Mutating a nanobody against an AhpD family protein

The target is an alkylhydroperoxidase AhpD family core domain protein from Actinomycetes, possibly one domain of a longer chain: MENTSDNRFDNGMEVRRAVMSDAYVDNAIASTTGTDSEALQNHVTATVWGSVWTREGLSRRDRSLLNIGMLVALRANEELRGHVRGALTNGLTREEITEAIIQASGYCGAPAALSAMKVAQEVLDAELGPKS

The starting binder is a nanobody (VHH) of 118 residues: QVKLEESGGGLVQAGGSLRLSCAASGRTGPIDSGGWFRQTPGKERELVAAIVVRSDITHYADSVKGRFTISRDNAKSTVYLQMNSLKPEDTAVYYCAARFEGERNSYWGPGTQVTVSS

This is the structural model for those sequences.
């Protein structure tokens, strides 16, 4: 099926649920329905998820890895929390996720990386248990 | 033509309870998500509670957590807000919003007045 403007939103929602989980998406829907954020959520679903994440040039795994680095740089810790869980879904390991944050420290600075690591550890511990 | 209509508003003493209903009518698919908002004169409309129908995941404003409960009845295309332990600060016009399967944007009801007297 071609990715046309008529189905871009639906394709985006499918990919978003596959990457971020049904629970994550439904929490976002519950918190934004009827708010000013609803239009932005619809736009992001159609354009980012439906038009970027659907492209063949990078795997979902590689896109998650790239996103973690960018979210560290932006200090976007709430979005990072979701994308660490999404990275696990896309096949990244605890070690690979922490290495991505270590990599980011060299380009984004230690404070951003230290803050991001705290958030990532919370998610990893919740999903996988404490590191042994 | 899709219509949402709120009911159950009115005057109630502080500490009392009210149950708001929001019924959808017209040519719609099933409700995908629903929410309740409120607005007092001179203030911005604020989200009170929302529910995603497929999963029953809910969201509440901090000011109403533990006192208000959102629920739904799919067979009746209806979303409810149970409001307990009402305070004068809860006085507002309450609006229902709902999004339907296959649609991006929410529809809105005309609102119902809730007045909590001390």
């Amino acid at each position: 099926m071609e990715n046309t403007s008529d189905n871009r939103f639906d394709n985006g929602m499918e990919v978003r649920r596959a990457v971020m989980s049904d629970a994550y998406v439904d929490n976002a829907i519950a918190s934004t329905t009827g708010t000013d954020s609803e239009a932005l959520q619809n736009h992001v679903t159609a354009t980012v998820w439906g038009s970027v994440w659907t492209r063949e040039g990078l795997s979902r795994r590689d896109r998650s890895l790239l996103n973690i680095g960018m979210l560290v740089a932006l200090r976007a810790n709430e979005e990072l929390r979701g994308h660490v869980r999404g990275a696990l879904t896309n096949g990244l390991t605890r070690e690979e996720i922490t290495e991505a944050i270590i990599q980011a420290s060299g380009y984004c600075g230690a404070p951003a990386a230290l803050s991001a690591m705290k958030v990532a550890q919370e998610v990893l511990d919740a999903e996988l248990g404490p590191k042994s | 033509q899709v219509k949402l209509e709120e009911s159950g508003g009115g005057l109630v003493q502080a500490g009392g309870s009210l149950r708001l209903s929001c019924a959808a009518s017209g040519r719609t698919g099933p409700i995908d998500s629903g929410g309740w908002f409120r607005q007092t004169p001179g203030k911005e409309r604020e989200l009170v509670a929302a529910i995603v129908v497929r999963s029953d995941i809910t969201h509440y404003a901090d000011s109403v957590k533990g006192r208000f409960t959102i629920s739904r009845d799919n067979a009746k295309s209806t979303v409810y807000l149970q409001m307990n332990s009402l305070k004068p600060e809860d006085t507002a016009v309450y609006y229902c919003a709902a999004r339907f399967e296959g649609e991006r944007n929410s529809y809105w009801g005309p609102g119902t007045q809730v007045t909590v007297s001390s």

Both chains are numbered sequentially, with no antibody numbering scheme. At the starting site, the binder's CDR2 lies against a helical stretch of the target from D26 to S31, CDR1 and framework residues meet the target's T33 to T35 loop, and CDR3 reaches its F9, E38 and N42. All structures and outcomes here are computed, and none has been tested by experiment.

The first mutant, S55R with R104I and S106A, is predicted to destabilize the complex. In the starting design, binder S55 and S106 hydrogen bond to target D26 and E38, and binder R104 rests against target F9 and N42. The mutant has no reliable pose, so its contacts are unknown, but losing both hydroxyls is a plausible cost.

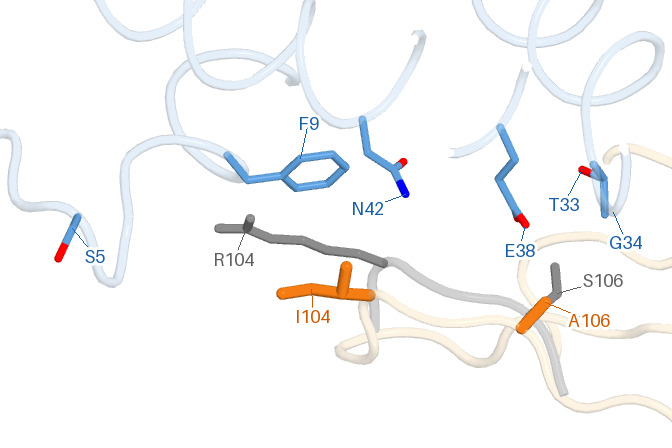
R104I and S106A laid onto the starting pose near target F9, E38 and N42, with old side chains gray, new ones orange and target residues blue. The close-ups each come from a single predicted structure, whose polar contacts are dashed; the text counts only contacts that most of the models share.

R54E, R104N and S106D together are expected to hurt. Binder R54 forms salt bridges with target D22 and D26, and binder S106 bonds to target E38. The mutant cannot be placed with confidence, but both new carboxylates would face acidic residues, which suggests repulsion.

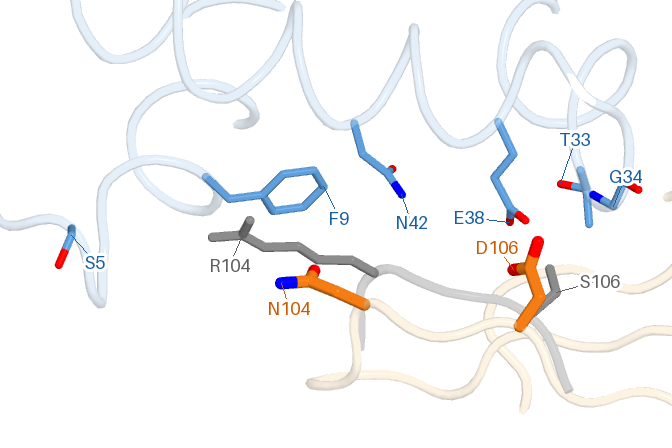
R104N and S106D overlaid on the starting pose, with target F9, E38 and N42.

With S33N and S55F, the nanobody is expected to be a weaker binder. The two serines hydrogen bond to target T33 and D26, respectively. Asparagine may be too long for the first bond, and phenylalanine cannot make the second, though no dependable pose confirms either idea.

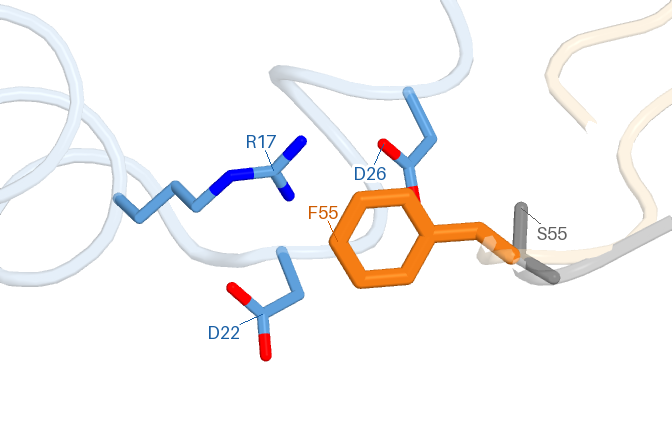
S55F overlaid on the starting pose, with target R17, D22 and D26.

R54K, I57Y and N105T leave predicted stability about unchanged. Binder Y57 keeps the isoleucine's packing on target D26 and N27, reaches A30 and hydrogen bonds to N27. Binder K54, however, holds none of the arginine's salt bridges, and T105 only grazes the target, as N105 does. Gains and losses may cancel, and the starting design stays the running best.

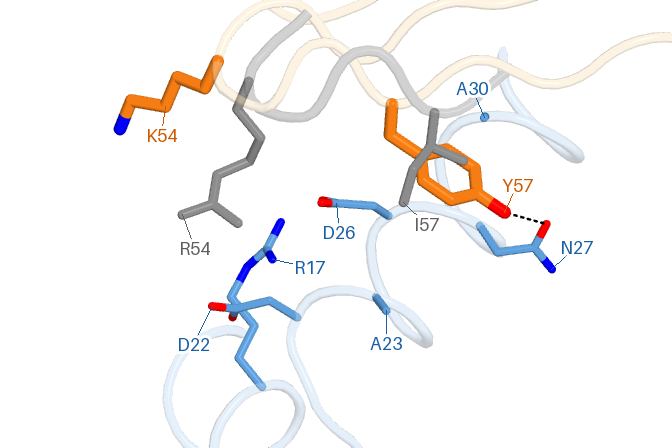
I57Y and R54K with target R17, D22, D26, N27 and A30.

The combination of I57Y, G102H and N105Y is predicted to stabilize the complex and becomes the running best. Binder Y57 again adds its bond to target N27. Binder H102, replacing a glycine with no lasting contact, bonds backbone to backbone with target S5. Binder Y105 packs against target N3 and A39 and bonds to N3 through its backbone, while the neighboring E103 and R104 also engage N3.

CDR2 gives up some packing on target D26 and A30, but CDR3 now holds the target's N-terminal loop. That new patch may explain the gain, although no single mutation can be credited.

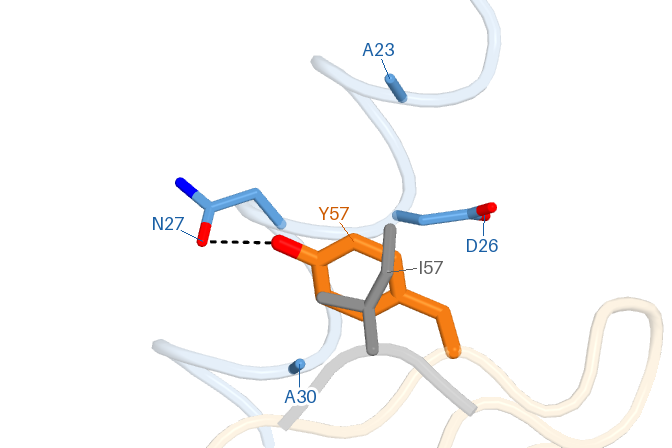
I57Y with target A23, D26, N27 and A30.

On this new running best, D32Y is expected to hurt. Binder D32 in CDR1 has no steady contact to lose, and the tyrosine mutant's pose is uncertain, so the contacts offer no explanation.

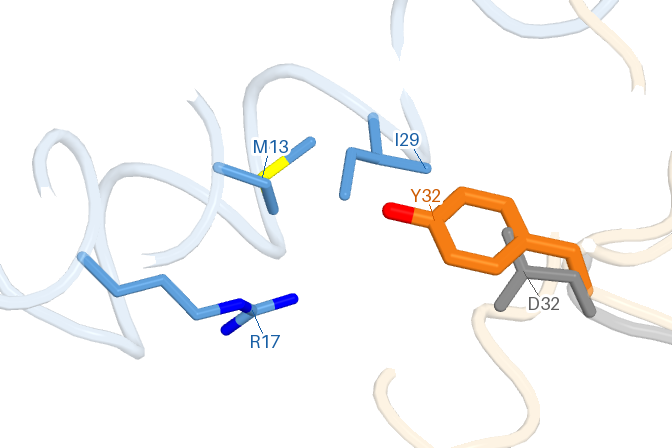
D32Y with target M13, R17 and I29.

V52L, R54I and S55R are predicted to destabilize the complex severely. Binder V52 sits against target D26, I29 and A30, R54 pairs with target D22, and S55 bonds to target D26. No trustworthy pose emerges, but larger side chains at 52 and 55 may crowd the helix just as the salt bridge is removed.

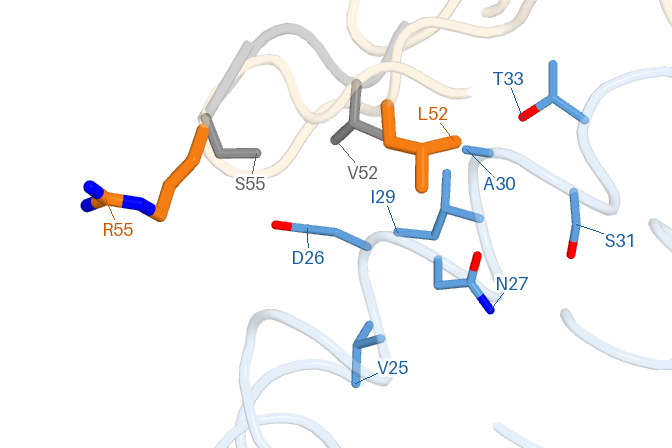
V52L and S55R overlaid on the running best's pose, with target D26, I29 and A30.

A much weaker binder is expected from S33D, V52F and Y105K. They alter the binder's hydrogen bond to target T33, its fit against the helix and its aromatic packing on target N3 and A39. Phenylalanine may be too bulky for the valine's place, but without a credible pose the causes cannot be separated.

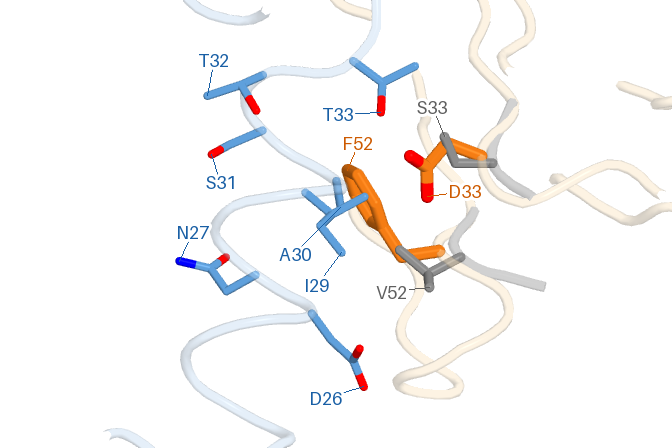
V52F and S33D overlaid on the running best's pose, with target D26, I29, A30 and T33.

Pairing R54Q with R104Y is expected to hurt. Glutamine lacks the charge that pairs binder R54 with target D22. Binder R104 now lies along target S5, F9 and N42 and bonds to the backbone of E2, a reach that a rigid ring may not match. The mutant's own contacts are unresolved.

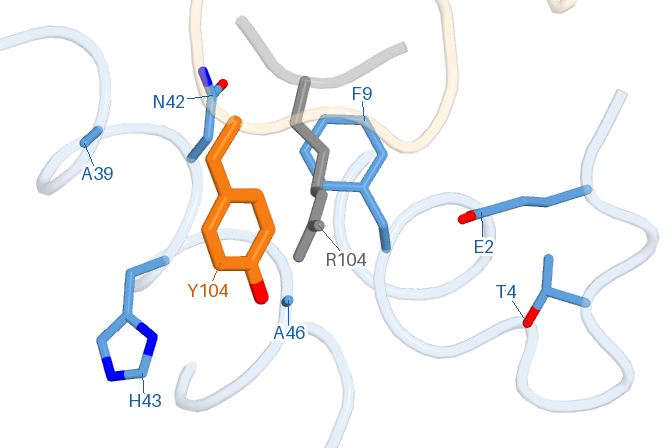
R104Y with target E2, F9, N42 and H43.

S33A, V52N and S106M are predicted to be strongly destabilizing. They remove the binder hydroxyls that bond to target T33 and E38 and put a polar amide where valine meets target I29 and A30. Any of these could matter, and the pose is too uncertain to say which.

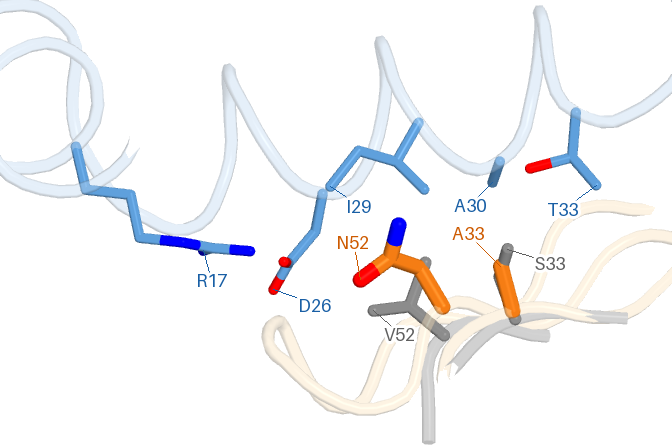
V52N and S33A overlaid on the running best's pose, with target D26, I29, A30 and T33.

R99Q alone is expected to hurt badly. Binder R99 only brushes target I29, E38 and N42 in the running best, and the mutant has no reliable placement, so direct contacts do not explain a loss this large. The arginine may offset the charge of target E38 or help shape CDR3.

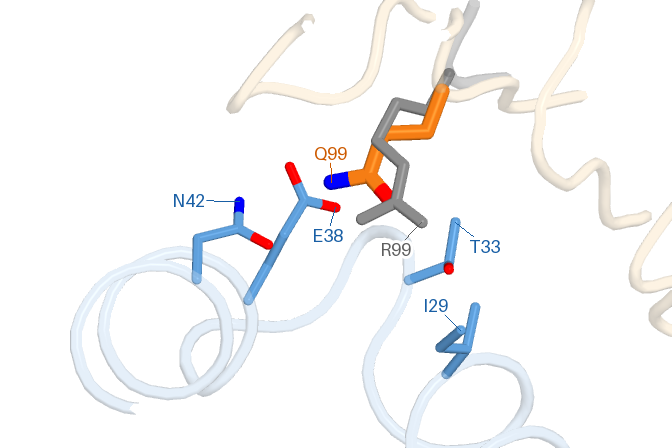
R99Q with target I29, T33, E38 and N42.

The mutant carrying G34A, R54S and E103D is expected to be a far weaker binder. Binder G34 lies just at the edge of target T33, with perhaps little room for a methyl group. Serine cannot keep R54's salt bridge to target D22, and aspartate may fall short of E103's bond to target N3. These are guesses, since the mutant does not dock convincingly.

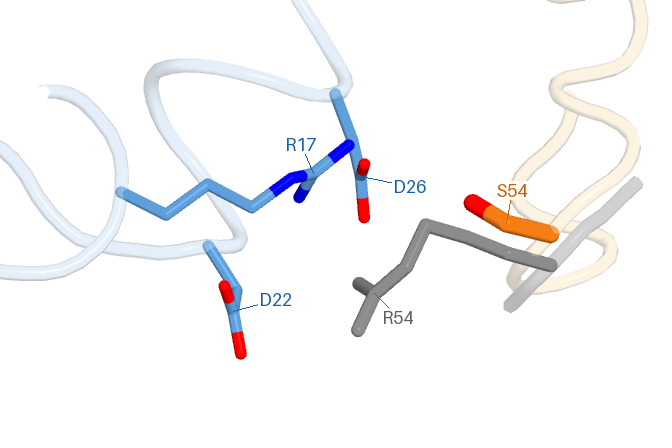
R54S overlaid on the running best's pose, with target R17, D22 and D26.

By itself, R104G is predicted to destabilize the complex. Glycine could still offer backbone bonds to target N3 and N42, but it has nothing to lay against F9 and makes the loop more flexible. Although the new pose is unclear, the result suggests that the arginine side chain matters.

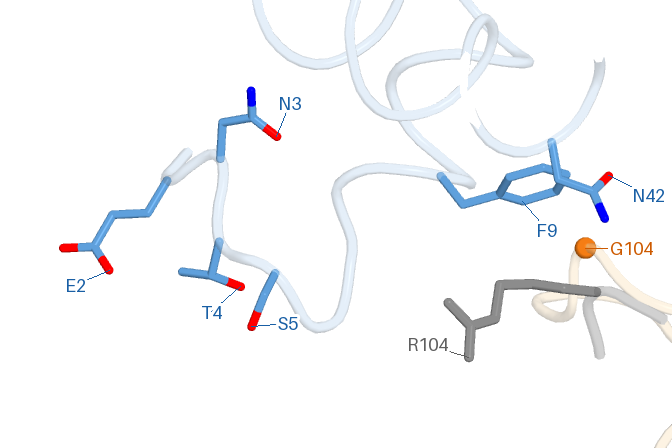
R104G with target E2, N3, S5, F9 and N42.

A50G is expected to help greatly and gives a new running best. The methyl of binder A50 presses on target A30, which the glycine hardly touches. In exchange, binder H59 packs against target A30 and S31, and binder S33 against target T33. Removing the methyl seems to let the helix settle against the surrounding residues.

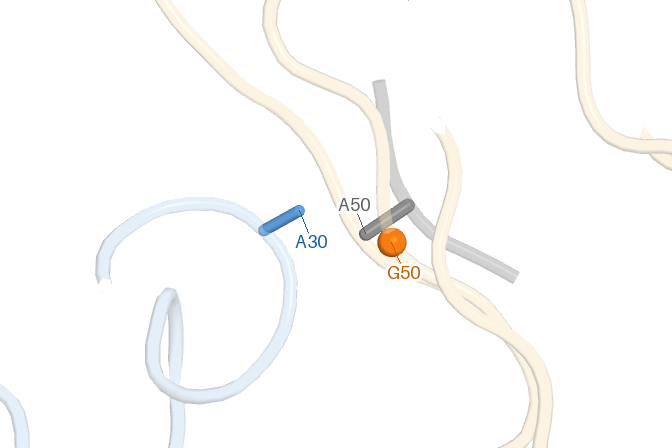
A50G with target A30.

Adding D32Y and R54K is predicted to stabilize the complex further, and both are carried forward. Binder Y32 hydrogen bonds to target R17 and packs on I29, where the aspartate had no steady partner. Binder K54 stays clear of the target, giving up the salt bridge to D22 but also ending a close approach between like charges, binder R54 and target R17.

D32Y alone was unfavorable earlier, so its surroundings appear to matter. The lysine may free space beside target R17 for the ring, though G50 is also new since then.

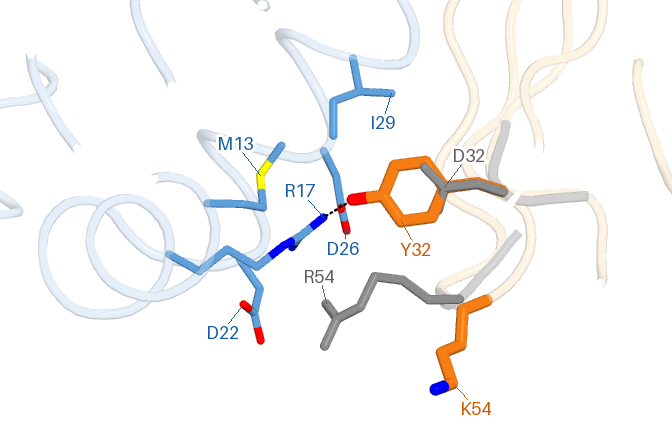
R54K and D32Y with target M13, R17, D22, D26 and I29.

G50A, H102G and Y105S are expected to give a much weaker binder. They restore the methyl facing target A30, return the residue that bonds to target S5 to a flexible glycine, and remove the ring from target N3 and A39. No firm pose results, but the loss fits the earlier gains at these positions.

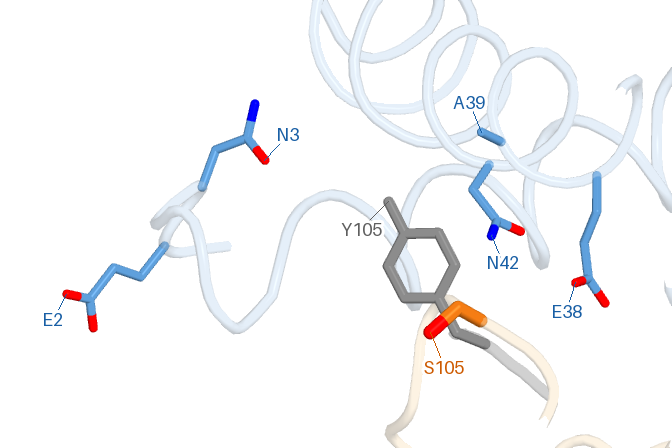
Y105S with target N3, E38, A39 and N42.

Tried on the current running best, R99Q is expected to hurt. Here binder R99 hydrogen bonds to target N42, whereas the glutamine only skims T33, E38 and N42. Binder H102, E103 and R104 also lose some of their hold on target S5 and N3, which suggests that the arginine supports the rest of CDR3.

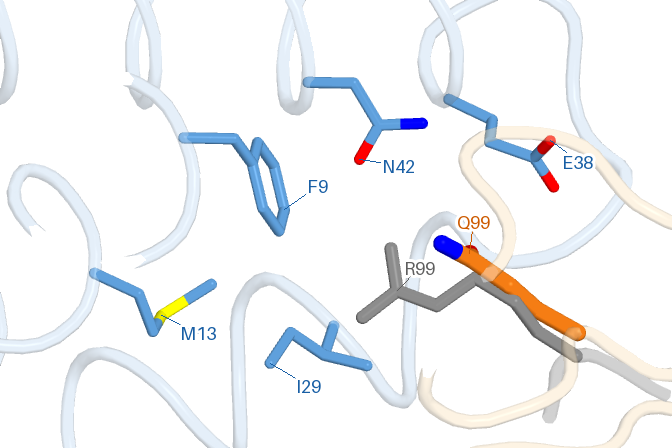
R99Q with target F9, I29, E38 and N42.

P30S is predicted to destabilize the complex sharply. Binder P30 has no steady contact with the target and the mutant's pose is unreliable, so contacts do not account for this. Proline's rigidity may hold CDR1 in shape for Y32 and S33.

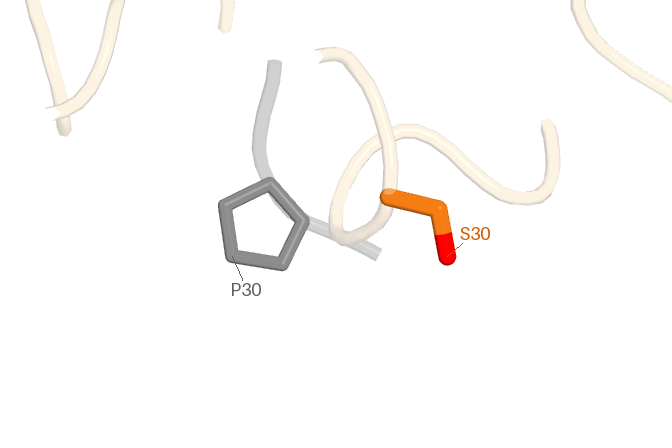
P30S overlaid on the running best's pose, with no target residue close enough to draw.

The best design overall carries D32Y, A50G, R54K, I57Y, G102H and N105Y. It is expected to be a much stronger binder than the start, with moderate confidence in its modelled interface.

Its sequence is: QVKLEESGGGLVQAGGSLRLSCAASGRTGPIYSGGWFRQTPGKERELVAGIVVKSDYTHYADSVKGRFTISRDNAKSTVYLQMNSLKPEDTAVYYCAARFEHERYSYWGPGTQVTVSS

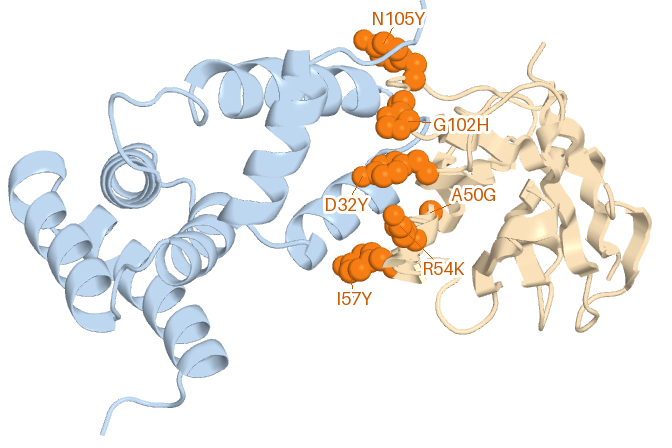
The whole final complex, with the target pale blue, the binder pale orange and side chains that differ from the start as orange spheres.

Against the target's D26 to S31 stretch, the predictions favor a close fit: glycine at binder position 50, a compact valine at 52, and Y57 and H59 lying along the helix. Tyrosine at 32 suits target R17 and I29, but is favored only in the design that also has G50 and K54. Serines at binder 33, 55 and 106 supply short hydrogen bonds to target T33, D26 and E38, while framework F37 and W108 cover the target's loop around G34.

In CDR3, the predictions favor arginines at 99 and 104 near target N42, with H102 through Y105 holding the target's N3 and S5, largely by backbone bonds. They argue against replacing either arginine or the binder's P30. On weaker evidence from combined mutations, they also disfavor bulk at binder 52 and 55 and acidic side chains facing target D22, D26 or E38.